Mutations in a nanobody directed at the lipoprotein TssJ

Target, the type VI secretion system lipoprotein TssJ from Acetobacteraceae: MRRRSLPALAASLAGPVLAPPSCASRPMPTRLALRVSASDDVNPDGAGMPKPIRVRILQLAGIAALSRASFFALDADPAKVLGTDLLASEDVLLGPGQAVTLEQEAKPGTLYLGVVGAFFAIESARWQAWAPVRPGARNAYVARLGTAAAAITKGET

Starting binder, a nanobody of 121 residues: QVQLVESGGGLVQAGGSLRLSCAASGFTFSNSWMAWYRQAPGKEREWVAAIFRSGSRTRYADSVKGRFTISRDNAKNTVYLQMNSLKPEDTAVYYCNVWELVSRTSVEEYWGQGTQVTVSA

Here is the predicted structure of the unmutated complex.
């Protein structure tokens, strides 16, 4: 007894009390709160007129496939391009100066939120962006679609 | 049936003014973005001005800023283009363009047949 830190007493600190297995057996849901907005000058056509943009919101297990993707292959068949990284996908159209709020529970295994904009000037556009997801927590984001760039940051709306 | 009819074109001297109108029917006018485009002979069609569905926001091509004003009258289902200080390079067929988001994933877009504007030196 003496030889160990009778702090073994303190072993009473041992947290058998802390781990009721039933509480730990059900993971907390992951919540996503995303504001997506388009600038007034978003997505100009070949004549320079701002136009609606199709925005794809991706729930992802990883970003490696997205980072390697060509826009056209991804746009045609995201499941084929992203494989097991793709957990969910949702499309929304935004007009110039428009914003929408999306709130939902993330699919299990979601570690990243991706944003893809279908810009007319796709060859020079910064058409993808992503941010990490904290599992089991509420995650808030602002996604912005500019003239030829998509961006996403963590933050309250 | 959706229709856009442009009017108000014509011949005018440089420095003069014209007011174009685009009368719309067959869709929900107040929920639309509207624009004017123009096309000169042998050139590509170019955007001139846009007005957002609220009417509170307008955008202009650099070549017409300060000279042209776009406006809309939702009660008359009409969009206007006031063109002042006209120059010979403003000579073109002017087209009305309208689009709206009819759902989260769907847009409808319409074009008029055009009205000729000719600015003489």
């Amino acid at each position: 007894m003496r030889r160990r830190s009778l702090p073994a007493l303190a072993a009473s600190l041992a947290g058998p009390v802390l781990a009721p297995p039933s509480c730990a057996s059900r993971p907390m849901p992951t919540r996503l709160a995303l504001r997506v907005s388009a600038s007034d000058d978003v997505n100009p056509d070949g004549a320079g007129m701002p136009k609606p943009i199709r925005v794809r919101i991706l729930q992802l297990a990883g970003i490696a496939a997205l980072s390697r993707a060509s826009f056209f292959a991804l746009d045609a068949d995201p499941a084929k391009v992203l494989g097991t990284d793709l957990l969910a996908s949702e499309d929304v159209l935004l007009g110039p100066g428009q914003a929408v709020t999306l709130e939902q529970e993330a699919k299990p295994g979601t570690l990243y939120l991706g944003v893809v904009g279908a810009f007319f000037a796709i060859e020079s556009a910064r058409w993808q962006a992503w941010a990490p997801v904290r599992p089991g927590a509420r995650n808030a984001y602002v996604a912005r679609l500019g003239t030829a760039a998509a961006a996403i940051t963590k933050g309250e709306t | 049936q959706v229709q856009l009819v442009e009017s108000g074109g014509g011949l005018v001297q440089a420095g003069g003014s014209l007011r174009l109108s685009c009368a719309a029917s067959g869709f929900t006018f107040s929920n639309s973005w509207m624009a004017w485009y123009r096309q000169a002979p042998g050139k590509e069609r170019e955007w001139v001005a846009a007005i957002f569905r609220s009417g509170s926001r307008t955008r202009y091509a650099d070549s017409v800023k300060g000279r042209f004003t776009i406006s809309r009258d939702n009660a008359k289902n009409t969009v206007y283009l006031q063109m002042n200080s006209l120059k010979p390079e403003d000579t073109a067929v002017y087209y009305c363009n309208v689009w709206e988001l009819v759902s989260r994933t769907s847009v409808e877009e319409y074009w008029g047949q055009g009205t000729q504007v000719t600015v003489s030196a």

Residues were numbered sequentially along each chain, without an antibody numbering scheme. The site on TssJ comprised loop residues between Asp40 and Pro52 and a stretch of strand and loop running onward from Glu90. In the starting model, the binder's framework residues Tyr37 and Trp47 lay against target Ala47 and Met49, CDR2 faced target Asp40 and Asp41, and CDR3 covered target Pro52 and Leu93. All structures and changes in binding were computed, and none was checked by measurement. Each mutant was made from the running best, initially the starting binder, and compared with it.

After p.Arg57Glu, p.Trp99Ile and p.Leu101Pro, the binder was predicted to show a large loss in affinity. No reliable complex emerged. In CDR2, Arg57 had formed a salt bridge with target Asp40, which glutamate would be expected to repel. In CDR3, Trp99 had covered target Pro52, Gly95 and Pro96, and Leu101 had met target Pro52, Leu93 and Leu94. Isoleucine offered less surface and proline restricted the backbone, so any of the three mutations could have contributed.

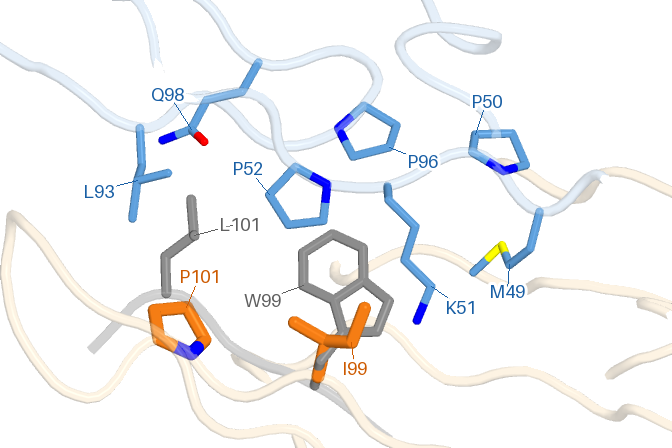
Binder p.Trp99Ile and p.Leu101Pro laid onto the earlier pose near target Pro52, Leu93 and Pro96, with old side chains gray, new ones orange and target residues blue. In every panel, a dashed line is a polar contact in that particular model; the discussion ignores those that don't recur across predictions.

For p.Arg104Val in CDR3, the predicted consequence for complex formation was a loss. Valine kept the backbone hydrogen bond to target Leu93 but gave up arginine's salt bridge with target Glu90 and its packing against target Val92. Binder Val107 gained contact with that same leucine, which apparently did not replace a long, positively charged side chain.

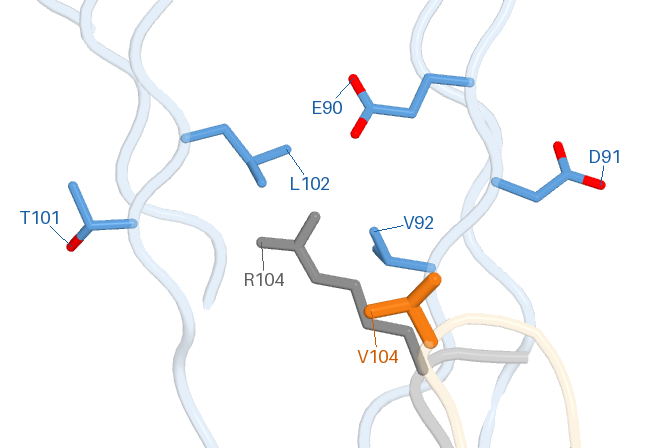
Binder p.Arg104Val beside target Glu90, Asp91 and Val92.

When it came to p.Ser106Leu in CDR3, predicted binding improved, and this mutant became the running best. Serine and leucine both only grazed target Leu93, while binder Arg59 stopped packing against target Asp40. The contacts did not explain the gain.

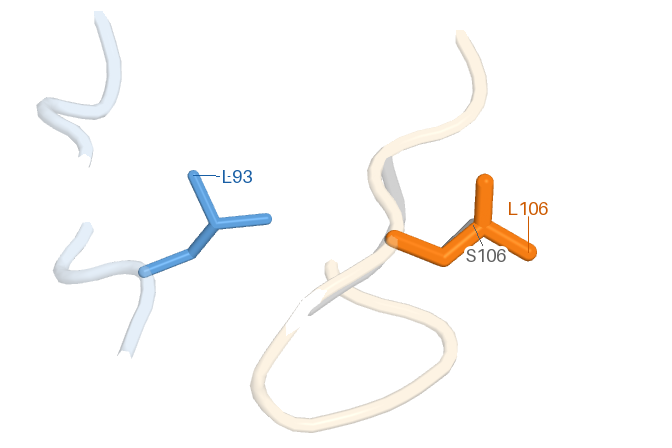
Binder p.Ser106Leu near target Leu93.

After p.Ala35Pro, p.Leu101Ala and p.Arg104Lys, modelled affinity fell far below that of the running best. The binder could not be placed with confidence. Ala35 in CDR1 had rested against target Met49, Leu101 against target Leu93 and Leu94, and Arg104 had paired with target Glu90. Proline may have distorted the binder's strand, alanine removed hydrophobic surface, and lysine kept the charge but changed its geometry. These effects could not be separated.

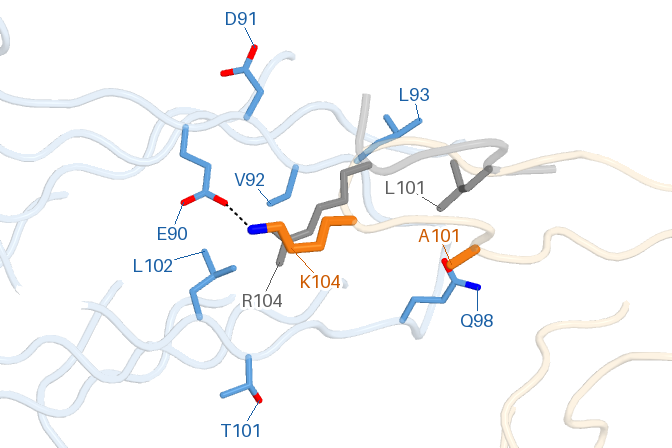
Binder p.Arg104Lys and p.Leu101Ala near target Glu90, Val92 and Leu93.

The computed consequence of p.Ala50Lys in CDR2 was a large loss in binding. Alanine had made only marginal contact with target Met49, and the lysine mutant had no dependable docked position. A charge was probably costly to bury beside this nonpolar methionine.

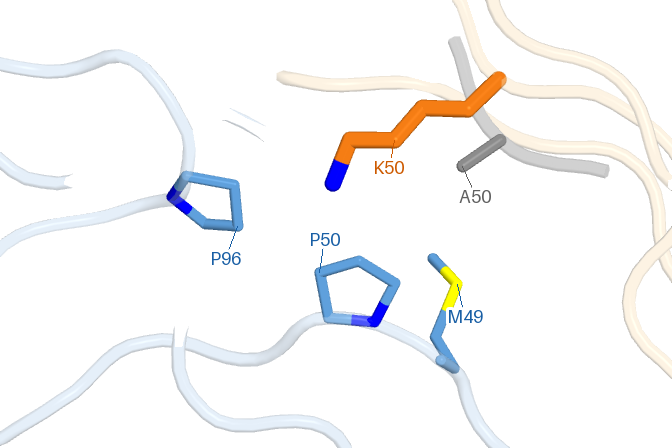
Binder p.Ala50Lys near target Met49, Pro50 and Pro96.

As for p.Arg59His, p.Ser103Gly and p.Thr105Ser, predicted binding became much worse. The model settled on no clear arrangement. Arg59 in CDR2 had formed a salt bridge with target Asp41, which the shorter, mostly neutral histidine was unlikely to preserve. In CDR3, Ser103 had brushed target Leu93, and Thr105 target Asp91 and Leu93. A lost charge and a looser loop were both plausible causes.

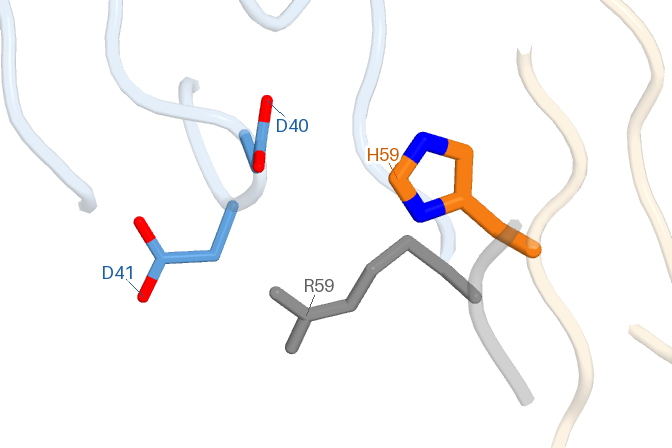
Binder p.Arg59His opposite target Asp40 and Asp41.

After p.Phe52Asn, p.Trp99Phe and p.Thr105Leu, the binder was predicted to lose much of its affinity. In CDR2, Asn52 hydrogen-bonded to target Asp40, where phenylalanine had lain against both Asp40 and Pro96. Binder Phe99 kept target Pro52 and exchanged Gly95 and Pro96 for Lys51, while binder Leu105 pressed against target Asp91. The binder shifted, gaining some contacts but losing the hydrogen bonds from its Tyr37 to target Asp45 and from its Trp33 to the backbone of target Pro96. No single mutation could be blamed from this mutant alone.

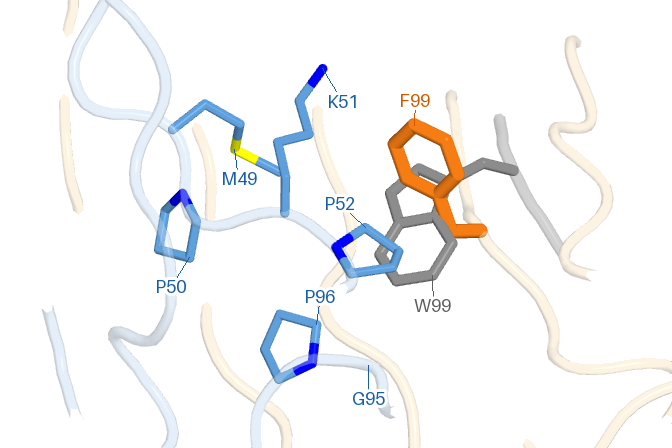
Binder p.Trp99Phe near target Lys51, Pro52, Gly95 and Pro96.

For p.Leu106Met, the predicted consequence was essentially no difference in binding. Methionine skimmed target Leu93 just as leucine had, consistent with a position at the edge of the interface. Leucine was retained.

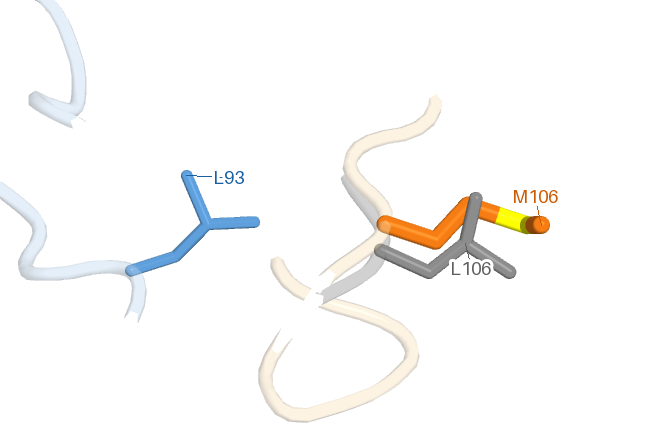
Binder p.Leu106Met near target Leu93.

When it came to p.Ser103Gln, modelled binding got worse. Serine's faint contact with target Leu93 disappeared, and glutamine found no stable partner. The salt bridge from binder Arg59 to target Asp41 also vanished, although the contacts did not show how a CDR3 mutation caused this or whether it accounted for the loss.

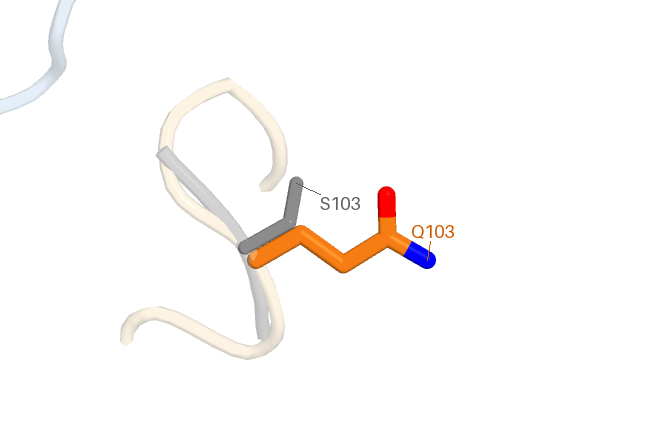
Binder p.Ser103Gln, with no target residue close enough to be drawn.

After p.Ala50Ile, the binder showed a large predicted gain in affinity, and this mutant became the running best. Isoleucine sat firmly against target Met49, which alanine had scarcely reached. Taken with the lysine result, this suggested a space that favored nonpolar bulk. Target Lys51 gained a hydrogen bond from binder Asn97 and packing from binder Trp99, which left target Gly95 and Pro96. Binder Arg59 regained contact with target Asp40 but lost its salt bridge with Asp41.

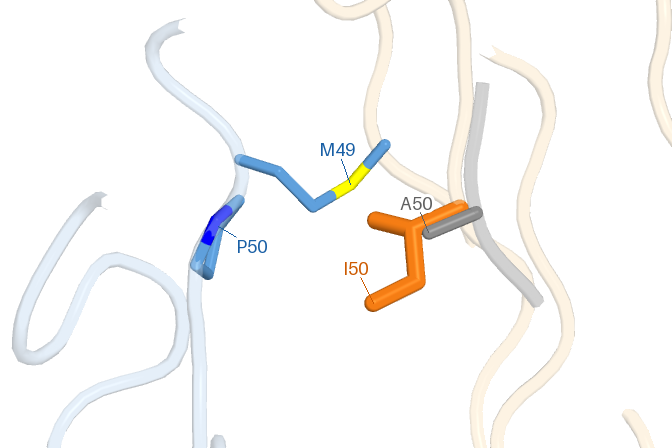
Binder p.Ala50Ile beside target Met49 and Pro50.

The computed consequence of p.Phe52Asn on its own was a large loss in binding. Phenylalanine had lain against target Asp40 and Pro96, and with asparagine no trustworthy complex was obtained. Aromatic rings often stack well against proline, and a small polar amide probably could not supply that surface. This mutation may therefore also have contributed to the earlier loss in combination.

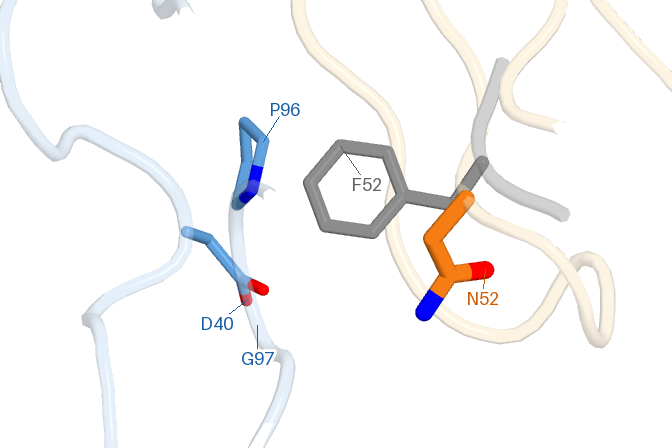
Binder p.Phe52Asn near target Asp40, Pro96 and Gly97.

As for p.Arg53Gly, p.Trp99Phe and p.Val107Tyr, predicted binding got better, and all three were carried into the running best. Glycine in CDR2 gave up only a marginal contact with target Gln98, which binder Trp33 now engaged. Phe99 kept target Lys51 and Pro52 and added Pro96. Tyr107 lay across target Pro52 and Leu93, whereas valine had only brushed the latter. Binder Arg57 and Leu101 lost packing with target Asp40 and Leu94, respectively. Better aromatic coverage was a plausible explanation, but no mutation could be credited individually.

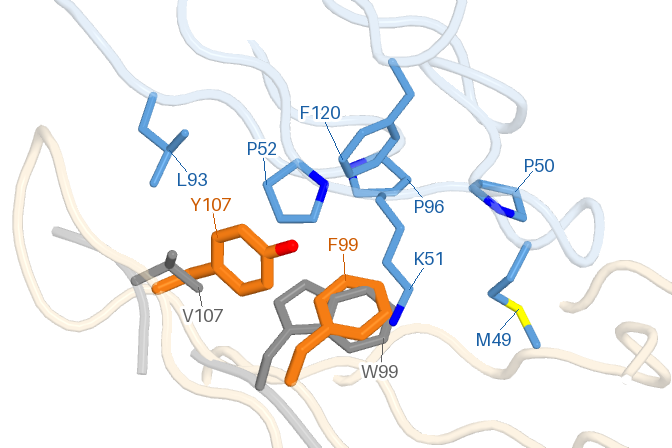
Binder p.Trp99Phe and p.Val107Tyr near target Lys51, Pro52, Leu93 and Pro96.

After p.Tyr107Leu, predicted affinity dropped far below that of the running best. Leucine kept target Pro52 but lost Leu93. Binder Trp33 gained contact with target Pro52, but binder Ala35 left target Met49, and binder Tyr37 lost target Asp45 and Ala47. In this background, tyrosine's broad ring seemed to bridge the two target segments and steady the wider interface.

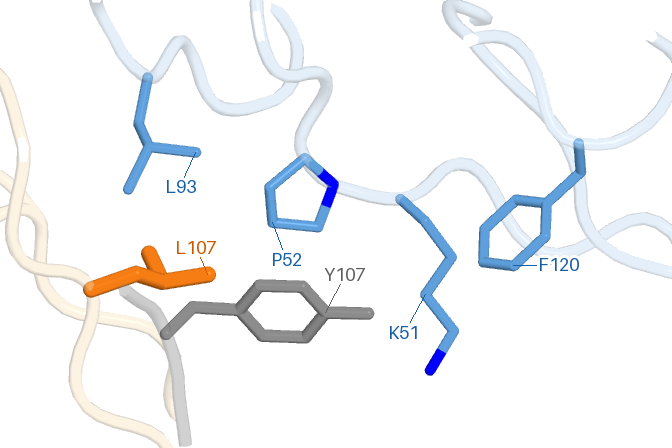
Binder p.Tyr107Leu near target Pro52, Leu93 and Phe120.

For p.Leu106Asp, the modelled consequence for binding was no appreciable difference, and leucine stayed. Aspartate lightly touched target Leu93, as leucine had, and also target Arg54, without forming a salt bridge. Tolerance of a charge here argued against hydrophobic packing as the reason for the earlier gain over serine.

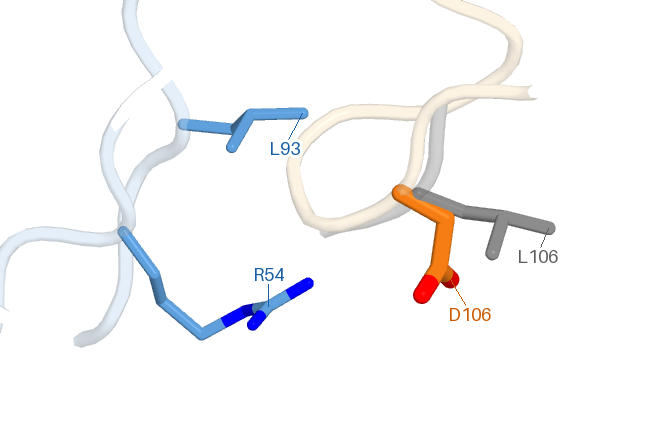
Binder p.Leu106Asp near target Arg54 and Leu93.

When it came to p.Phe52Ile, p.Arg57Thr and p.Leu101Met, predicted binding became far worse. Ile52 kept target Pro96 but lost Asp40, and Thr57 replaced a salt bridge to that aspartate with a glancing contact. Met101 kept target Pro52 and Leu93 and added Leu94, while binder Asn97 lost its hydrogen bond to target Lys51. A weaker hold on Asp40 was a likely cause, though the mutations were not separated.

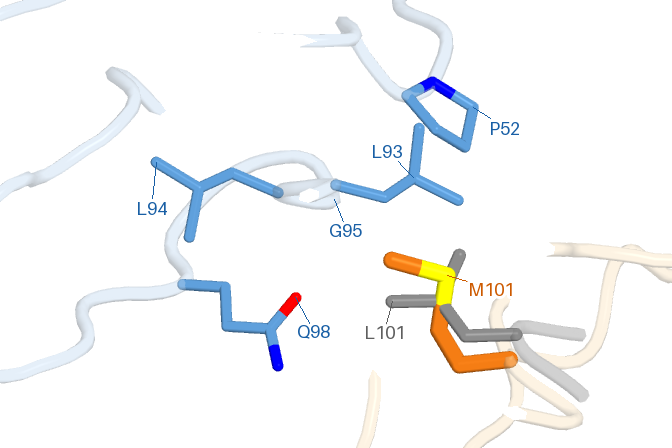
Binder p.Leu101Met near target Pro52, Leu93 and Leu94.

The best design overall carried p.Ala50Ile, p.Arg53Gly, p.Trp99Phe, p.Ser106Leu and p.Val107Tyr. It was predicted to bind far better than the starting binder, with a confidently modelled interface.

Final binder: QVQLVESGGGLVQAGGSLRLSCAASGFTFSNSWMAWYRQAPGKEREWVAIIFGSGSRTRYADSVKGRFTISRDNAKNTVYLQMNSLKPEDTAVYYCNVFELVSRTLYEEYWGQGTQVTVSA

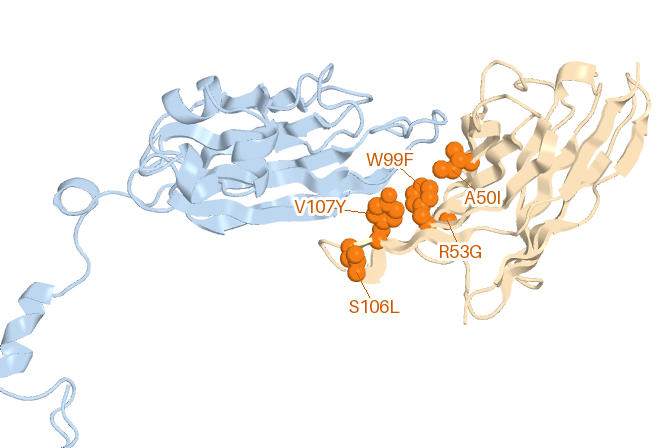
The whole final complex, with TssJ pale blue, the binder pale orange and side chains that differ from the start shown as orange spheres.

The predictions favored nonpolar cover for the target's methionine, prolines and leucine. Target Met49 was best served by binder Ile50, alongside Ala35, Tyr37 and Trp47. Target Pro52, Leu93 and Pro96 suited aromatic or hydrophobic partners, supplied by binder Phe52, Phe99, Leu101 and Tyr107. Single mutations supported isoleucine at 50 and the rings at 52 and 107 most directly.

Around these, the predictions favored complementary charges. Binder Arg104 paired with target Glu90 while its backbone bonded to target Leu93. In the final model, binder Arg57 and Arg59 paired with target Asp40 and Asp41, although these arginines were only ever mutated in combination. Target Lys51 was met by binder Glu109, Asn97 and Tyr37.

Binder position 106 accepted leucine, methionine or aspartate about equally. The predictions argued against lysine at binder position 50, asparagine at 52, glutamine at 103, valine at 104 and leucine in place of Tyr107. Prolines at 35 and 101 appeared only in combinations with much weaker predicted binding, and so warranted caution.